# Reading a minibinder's interface with a GrpB family protein

A phenylalanine on one of the target's helices, with methionine and leucine side chains nearby, meets the last residues of a small helical binder. The target is a GrpB family protein, and the binder is 65 residues long. All structures and binding outcomes here are computed predictions, not measurements.

Target sequence: MALTSKITPYDPTWPARFLTDKPLIASAFDAELIAIHHVGSTSVPGLAAKPELDVLIEVHAHRNTSTRDEVLMALGYVRGSDLSEGHHFYRRNVDGIRTHKLHVCTRDHLTITQMLGFRDLLRRDASIRQQYETLKLQLESSNTGGMAEYLEKKAPFIIAALLHAGMGSCRDKAKIRTFVL

Starting binder: MSLFERVRRRGAALLPYITDEDFENPGAFYRRHADYFRPAQEPASPRADRRARQYFGTFVILLRQ

Predicted structure:
């Protein structure tokens, strides 16, 4: 099992690393490829994050996946279990440390809308971005129960952010409540 | 309550029991706990179960963002 890194201050080289990786990742796909996006906290300028790049890849359909898996493996991306129907997952580790996660989703998959929506919310709203950063650092510093405790305590914020971003058909129903810590 | 809201709430309640391996395979975790996610008064629906698994997988991934 690869080690998960600690949260670090935002590294301005993260976008450039994504842009270097993008054409290499794209070479594993053919006509089914729609788009490759930088997602997750490393895609949000100024946000402290674990230095693990998340890449979201939109496809029309999953085609030639044995060939895709081989090309991605040659680039260091090892296929994991599917995260849900239509959502394929790959990991890359360097020297035993997780550096990349790839999410390959068919165009209608909910993950696409929610990852881009959450990213775009954090990109455009400095107050929500700062609250999220403060929460993550606080939870990391005080965590005694491991990853499950960390994610459990993060969940109310993520849920509120998705409702604020208008994910899906519930756009008009909720306002984000700021966590007062 | 919408299906997404229910899956999110019940999924959050199960987070203390999720292992590192389960974070790498949330679909299998969902299937092991499917009765908890589906209220007793609702009939089983393969389409609804597929959507709920999708919602749970997405929720777990976003939690790791």
């Amino acid at each position: 099992m690869a080690l998960t890194s600690k949260i670090t201050p935002y590294d301005p080289t993260w976008p450039a690393r994504f842009l270097t990786d993008k054409p290499l990742i794209a070479s594993a796909f053919d006509a089914e490829l729609i788009a490759i996006h930088h997602v997750g906290s490393t895609s949000v300028p100024g946000l402290a994050a674990k230095p693990e790049l998340d890449v979201l890849i939109e496809v029309h359909a999953h085609r030639n996946t044995s060939t895709r898996d081989e090309v991605l493996m040659a680039l260091g991306y090892v296929r994991g279990s599917d995260l849900s129907e239509g959502h394929h997952f790959y990991r890359r580790n360097v020297d035993g440390i997780r550096t990349h996660k790839l999410h390959v989703c068919t165009r209608d998959h909910l993950t696409i809308t929610q990852m881009l929506g959450f990213r775009d919310l954090l990109r455009r709203d400095a107050s929500i971005r700062q609250q999220y950063e403060t929460l993550k650092l606080q939870l990391e510093s005080s965590n005694t129960g491991g990853m499950a405790e960390y994610l459990e305590k993060k969940a109310p914020f993520i849920i509120a952010a998705l409702l604020h971003a208008g994910m899906g058909s519930c756009r008009d129903k909720a306002k984000i409540r700021t966590f007062v810590l | 309550m919408s299906l997404f809201e229910r899956v999110r709430r019940r999924g959050a309640a199960l987070l203390p029991y999720i292992t590192d391996e389960d974070f790498e395979n949330p679909g299998a975790f969902y299937r092991r706990h499917a009765d908890y996610f589906r209220p007793a008064q609702e009939p089983a629906s393969p389409r609804a179960d597929r959507r709920a698994r999708q919602y749970f997988g997405t929720f777990v991934i976003l939690l790791r963002q």

Each round makes replacements in the binder and compares the variant with the current lead, the best design so far.

## The binder's loops and helix 4

Round 1. How does the loop replacement N25D fare against the starting design?

Result: It is predicted to fare worse. Binder Asn25 rests against target Ser81. Aspartate has a similar shape but adds a negative charge and cannot donate a side-chain hydrogen bond. Either might matter, but the variant cannot be placed reliably on the target.

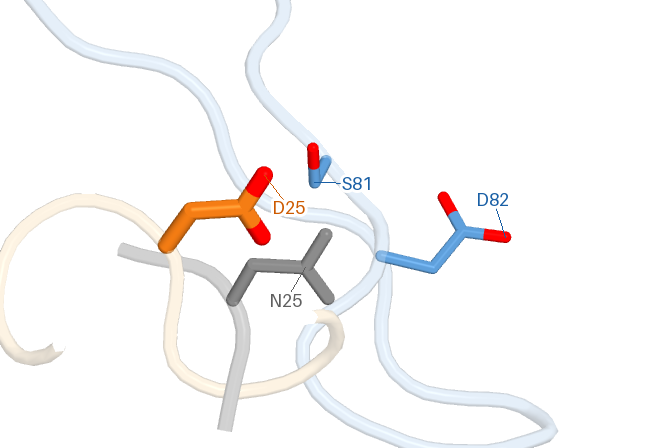
N25D laid onto the earlier design's pose, with the old side chain gray, the new one orange, and target Ser81 and Asp82 blue. Throughout, dashed lines are the polar contacts of just the one model drawn; a bond that most other predictions lack is treated as absent in the text.

Round 2. Suppose I18V is introduced into a binder loop. What happens to binding?

Result: It is expected to weaken. Binder Ile18 only grazes target Ala148, and the shorter valine leaves the complex uncertain. So faint a contact hardly explains the loss.

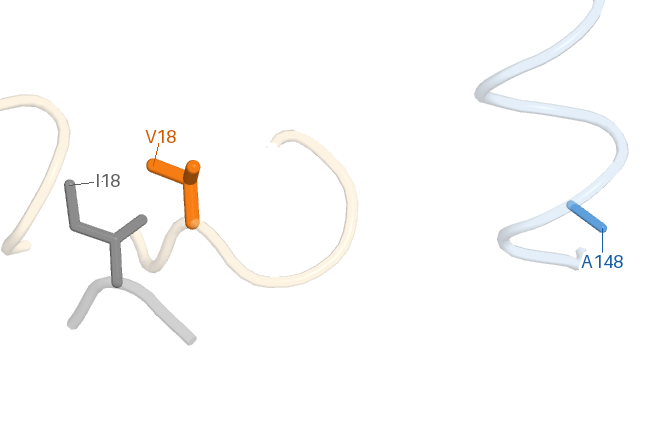
I18V beside target Ala148.

Round 3. Is Q54S, in helix 4, likely to strengthen binding?

Result: No, predicted binding weakens. Binder Gln54 lies against target His109. Serine has less reach and favors helices less, but without a dependable structure the cause stays open.

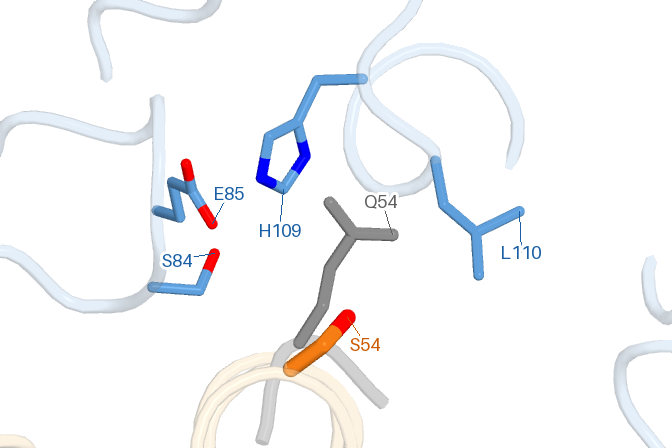
Q54S with target Ser84, Glu85, His109 and Leu110.

Round 4. Back in the loop, how does N25Y compare with the current lead?

Result: It does worse in the prediction. A bulky ring replaces the amide beside target Ser81, and no trustworthy arrangement emerges. Since aspartate also loses, this position may prefer a small, neutral amide.

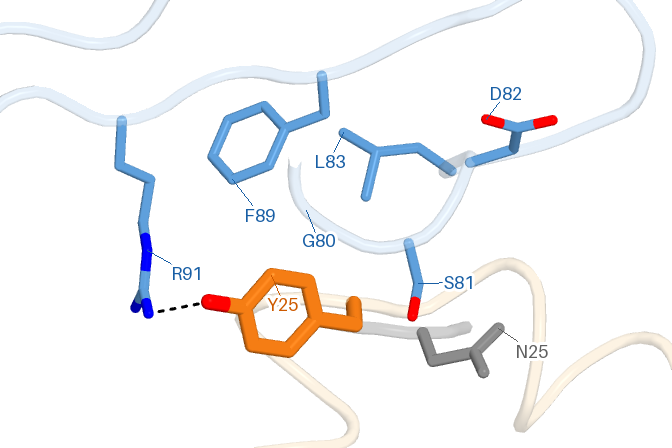
N25Y with target Gly80, Ser81, Asp82, Leu83, Phe89 and Arg91.

Round 5. Suppose helix 4 receives R53T+T58F. What becomes of binding?

Result: It is predicted to weaken. Binder Arg53 brushes target Ser84, while binder Thr58 hydrogen-bonds to target Thr111 and touches Gln114. A phenylalanine side chain cannot make that bond. However, the variant's placement is uncertain, and neither replacement can be blamed alone. The starting design remains the current lead.

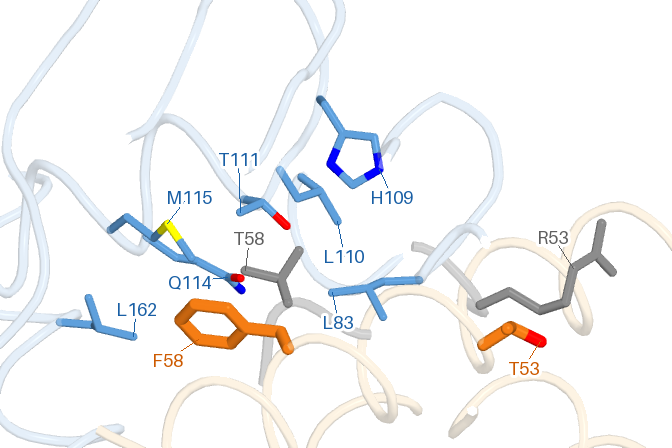
R53T+T58F with target Leu83, His109, Leu110, Thr111, Gln114, Met115 and Leu162.

## Helix 1 and the target's nonpolar side chains

Round 6. Is R8L, in helix 1, likely to tighten binding?

Result: Yes, predicted binding improves greatly, and this becomes the current lead. Binder Arg8 touches target Ile159, whereas leucine also reaches Leu162 and Leu163. A nonpolar side chain probably suits this greasy patch better than a charge that needs water around it.

Binder Phe4 also gains contact with target Leu162 and Leu163, and binder Glu5 with Leu163. Some contacts disappear, including the hydrogen bond from binder Gln65 to the backbone of target Gly40.

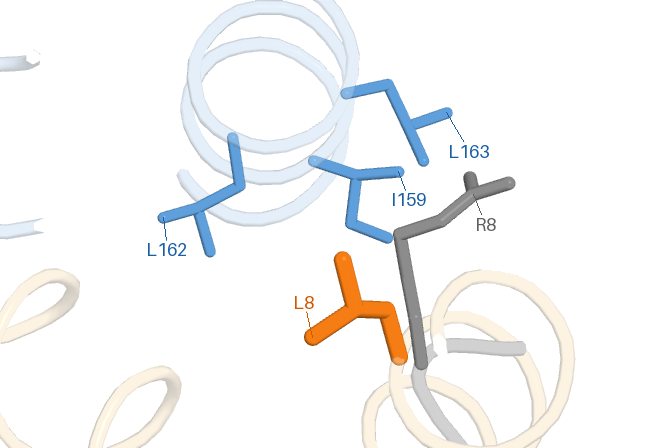
R8L with target Ile159, Leu162 and Leu163.

Round 7. How does F4Q+G57V, spanning helices 1 and 4, fare?

Result: It is predicted to fare better, and both replacements carry forward. Binder Gln4 keeps the phenylalanine's contact with target Leu163 but gives up Leu162. Binder Val57 settles against target Leu83, which glycine scarcely reaches. Binder Asn25 also gains a hydrogen bond to target Ser81, and binder Arg53 closes on target Ser84. The added nonpolar packing is a plausible cause, but the replacements are not tested separately.

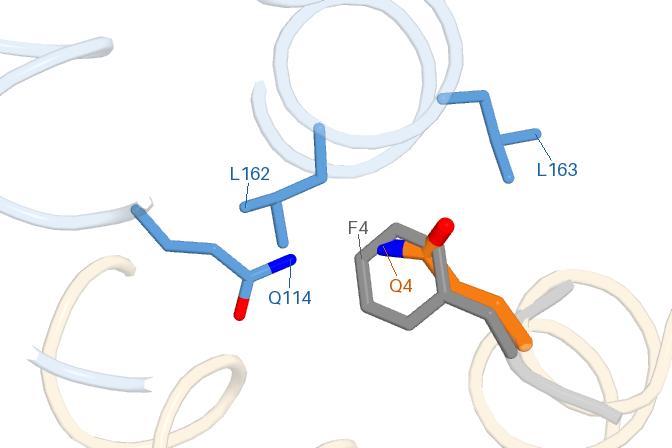
F4Q with target Gln114, Leu162 and Leu163.

## Around the rim of the interface

Round 8. Suppose R50K+R53K goes into helix 4. What happens to binding?

Result: Little change is predicted, so the current lead stays. Binder Lys50 preserves the salt bridge to target Glu85, and binder Lys53 still meets target Ser84. Lysine keeps the positive charge and appears to do much the same work as arginine.

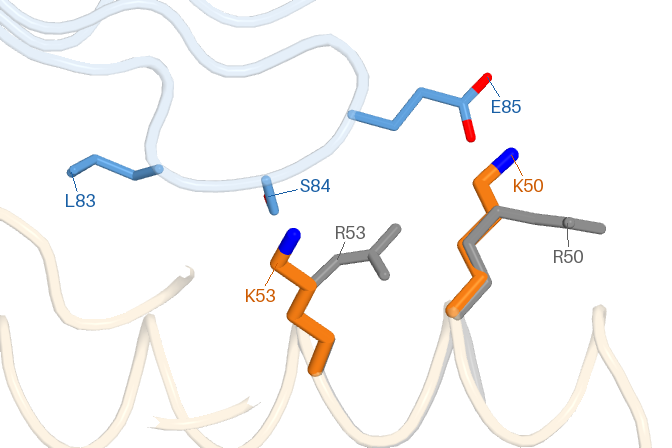
R50K+R53K with target Leu83, Ser84 and Glu85.

Round 9. Is the loop replacement I18M likely to strengthen binding?

Result: Yes, modelled binding improves, and Met18 joins the current lead. Like isoleucine, it only skims target Ala148, but binder Phe23 regains a contact with target Met147 that was lost in round 6. With valine worse and methionine better, a longer, flexible side chain may help seat this region indirectly.

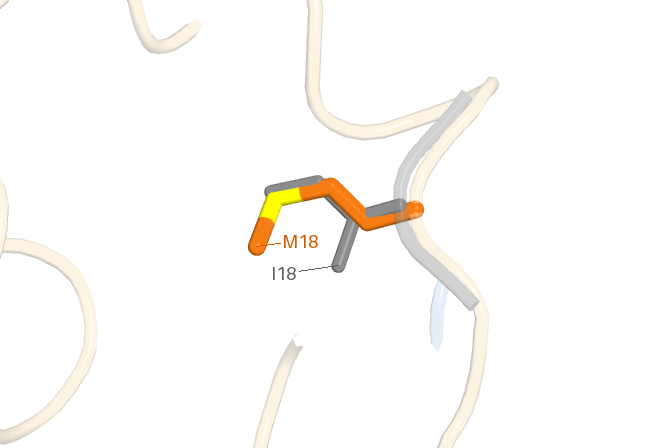
I18M, with no target residue close enough to be drawn.

Round 10. How does E5A, in helix 1, compare with the current lead?

Result: The two are predicted to fare about equally, and Glu5 stays. Alanine touches target Leu163 just as glutamate does, suggesting that this contact does not need the acidic tip.

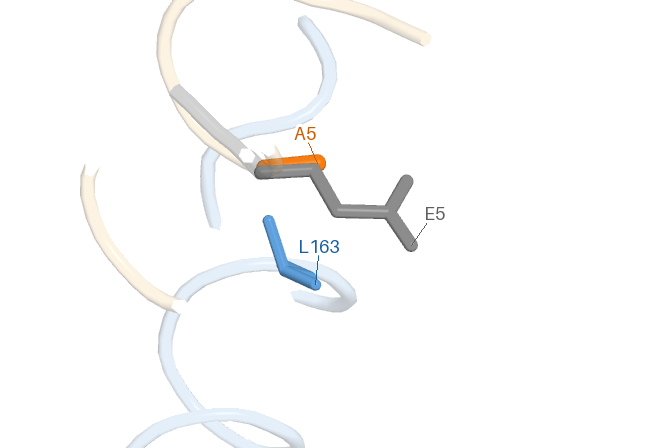
E5A beside target Leu163.

## The target's surface around Leu151

Round 11. Suppose L63M is made near the end of helix 4. How does binding respond?

Result: It is expected to weaken. Methionine retains leucine's contacts with target Leu151, Ala155 and Ile158 and the backbone hydrogen bond to Lys154, but no longer packs against that lysine. A new contact between binder Arg51 and target Leu110 does not compensate. Branched leucine may simply fit this space better.

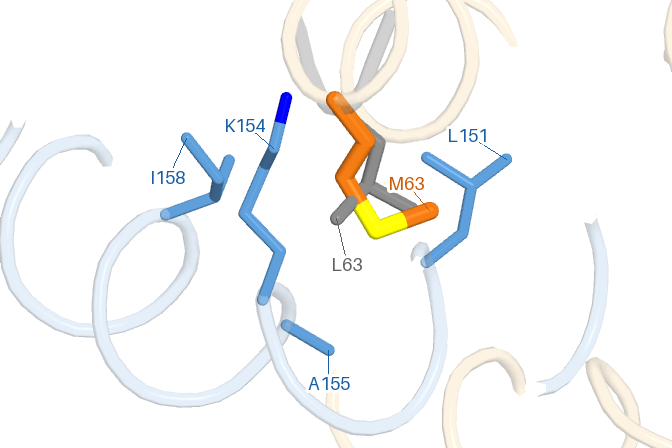
L63M with target Leu151, Lys154, Ala155 and Ile158.

Round 12. Is L15R, in helix 1, likely to strengthen binding?

Result: No, predicted binding is far weaker. Binder Leu15 rests on target Glu152. Arginine adds a salt bridge there, touches target Leu151 and hydrogen-bonds to the backbone of target Ala148, while helix 4 also gains contacts. Yet binder Pro16 loses target Glu152, and binder Phe23 loses target Met147 and Ala148. The new polar bonds seem to cost more in neighboring packing than they return.

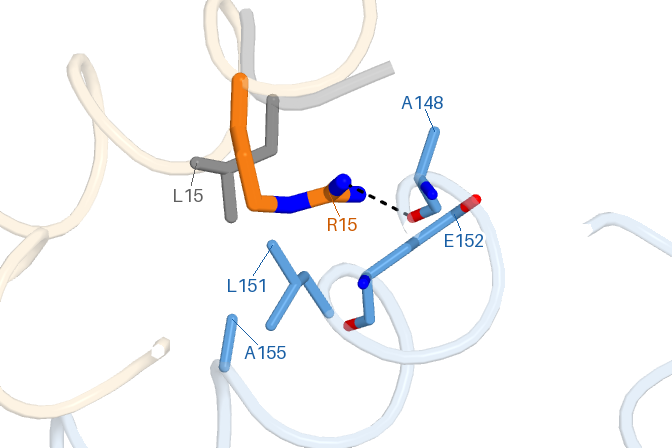
L15R with target Ala148, Leu151, Glu152 and Ala155.

## Along the binding face of helix 4

Round 13. How does Q54T fare against the current lead?

Result: About equally, by prediction, so Gln54 stays. In this lead, glutamine hydrogen-bonds to target His109 and touches both it and Leu110. Threonine keeps only Leu110, so the hydrogen bond looks dispensable. Its methyl group might offer packing that serine lacks, although serine was tried in a different lead.

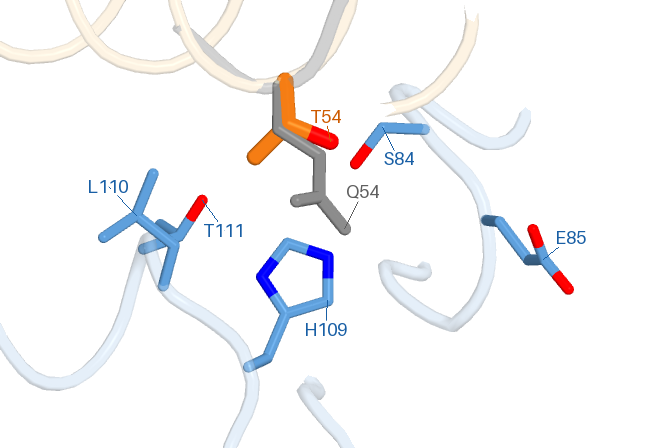
Q54T with target Ser84, Glu85, His109, Leu110 and Thr111.

Round 14. Suppose R64K is introduced. What happens to binding?

Result: Hardly any change is expected, and Arg64 stays. The arginine touches target Leu151 and lies near the like charges of target Arg98 and Lys101. Lysine keeps the packing and clears Arg98 but remains near Lys101, so some repulsion probably persists.

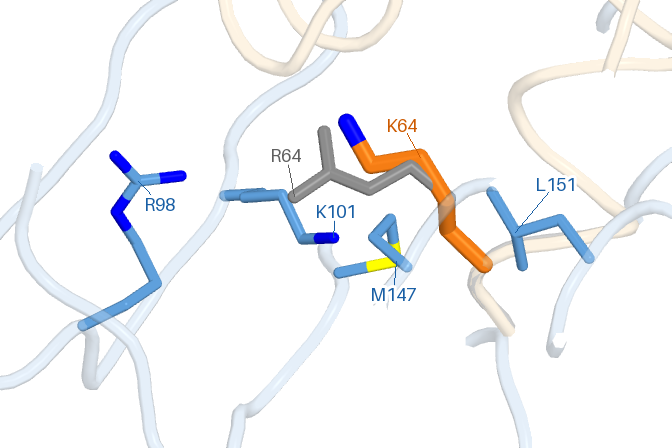
R64K with target Arg98, Lys101, Met147 and Leu151.

Round 15. Is I61V likely to strengthen binding?

Result: No, it is predicted to be neutral, and Ile61 stays. Both side chains meet target His103 and Met115, so isoleucine's extra carbon apparently adds little.

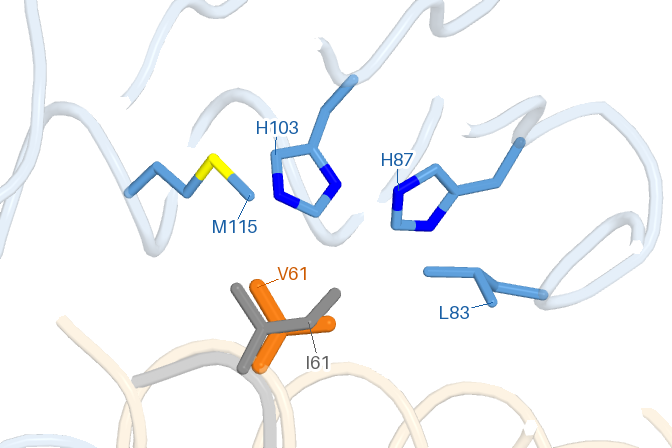
I61V with target Leu83, His87, His103 and Met115.

Round 16. How does L62F compare with the current lead?

Result: It is predicted to fare far worse. Binder Leu62 nestles against target Met115, Leu162 and Phe118, the phenylalanine we began with. The larger ring keeps these and adds target Gln114 and Ile158. However, binder Arg64 leaves target Leu151 and Lys101, and binder Gln65 loses its backbone-to-backbone hydrogen bond with target Ser41. The extra bulk may push the binder's tail out of place.

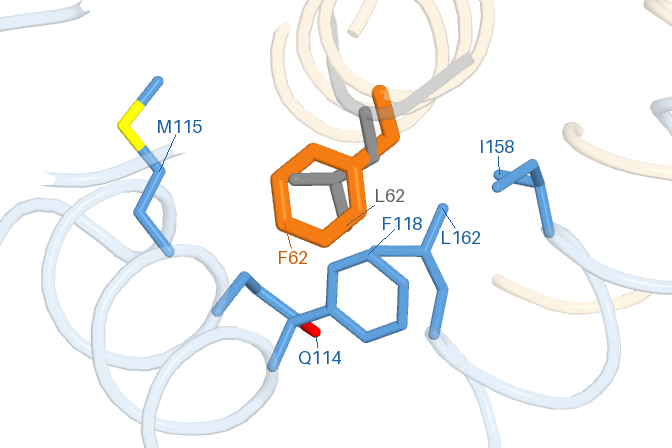
L62F with target Gln114, Met115, Phe118, Ile158 and Leu162.

## The whole interface

The best design of the series carries F4Q+R8L+I18M+G57V. It is predicted to bind far better than the start, and its interface is modelled with confidence.

Final binder: MSLQERVLRRGAALLPYMTDEDFENPGAFYRRHADYFRPAQEPASPRADRRARQYFVTFVILLRQ

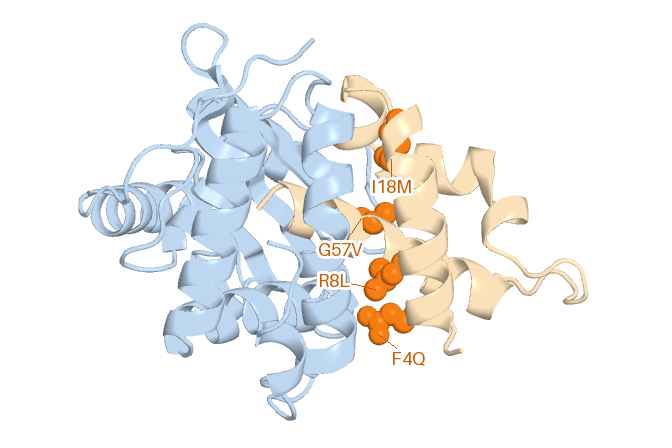
The final complex, with the target pale blue, the binder pale orange and the side chains that differ from the start as orange spheres.

What, then, does this target want? The predictions most clearly favor leucine at binder position 8, against target Ile159, Leu162 and Leu163. Helix 4 supplies much of the remaining nonpolar contact through Phe59, isoleucine or valine at 61, and leucines at 62 and 63. Binder Met18 is favored, as are Gln4 and Val57 taken together.

Among the binder's polar positions, the predictions favor keeping Asn25 by target Ser81, and the best design retains the hydrogen bond from Thr58 to target Thr111. Arginine or lysine serves at binder position 50, opposite target Glu85. Binder positions 5, 53 and 64 allow some latitude, and 54 accepts glutamine or threonine.

The predictions argue against valine at 18, aspartate or tyrosine at 25, serine at 54 and methionine at 63. They argue most strongly against arginine at 15 and phenylalanine at 62, each of which gains contacts of its own while its neighbors lose theirs.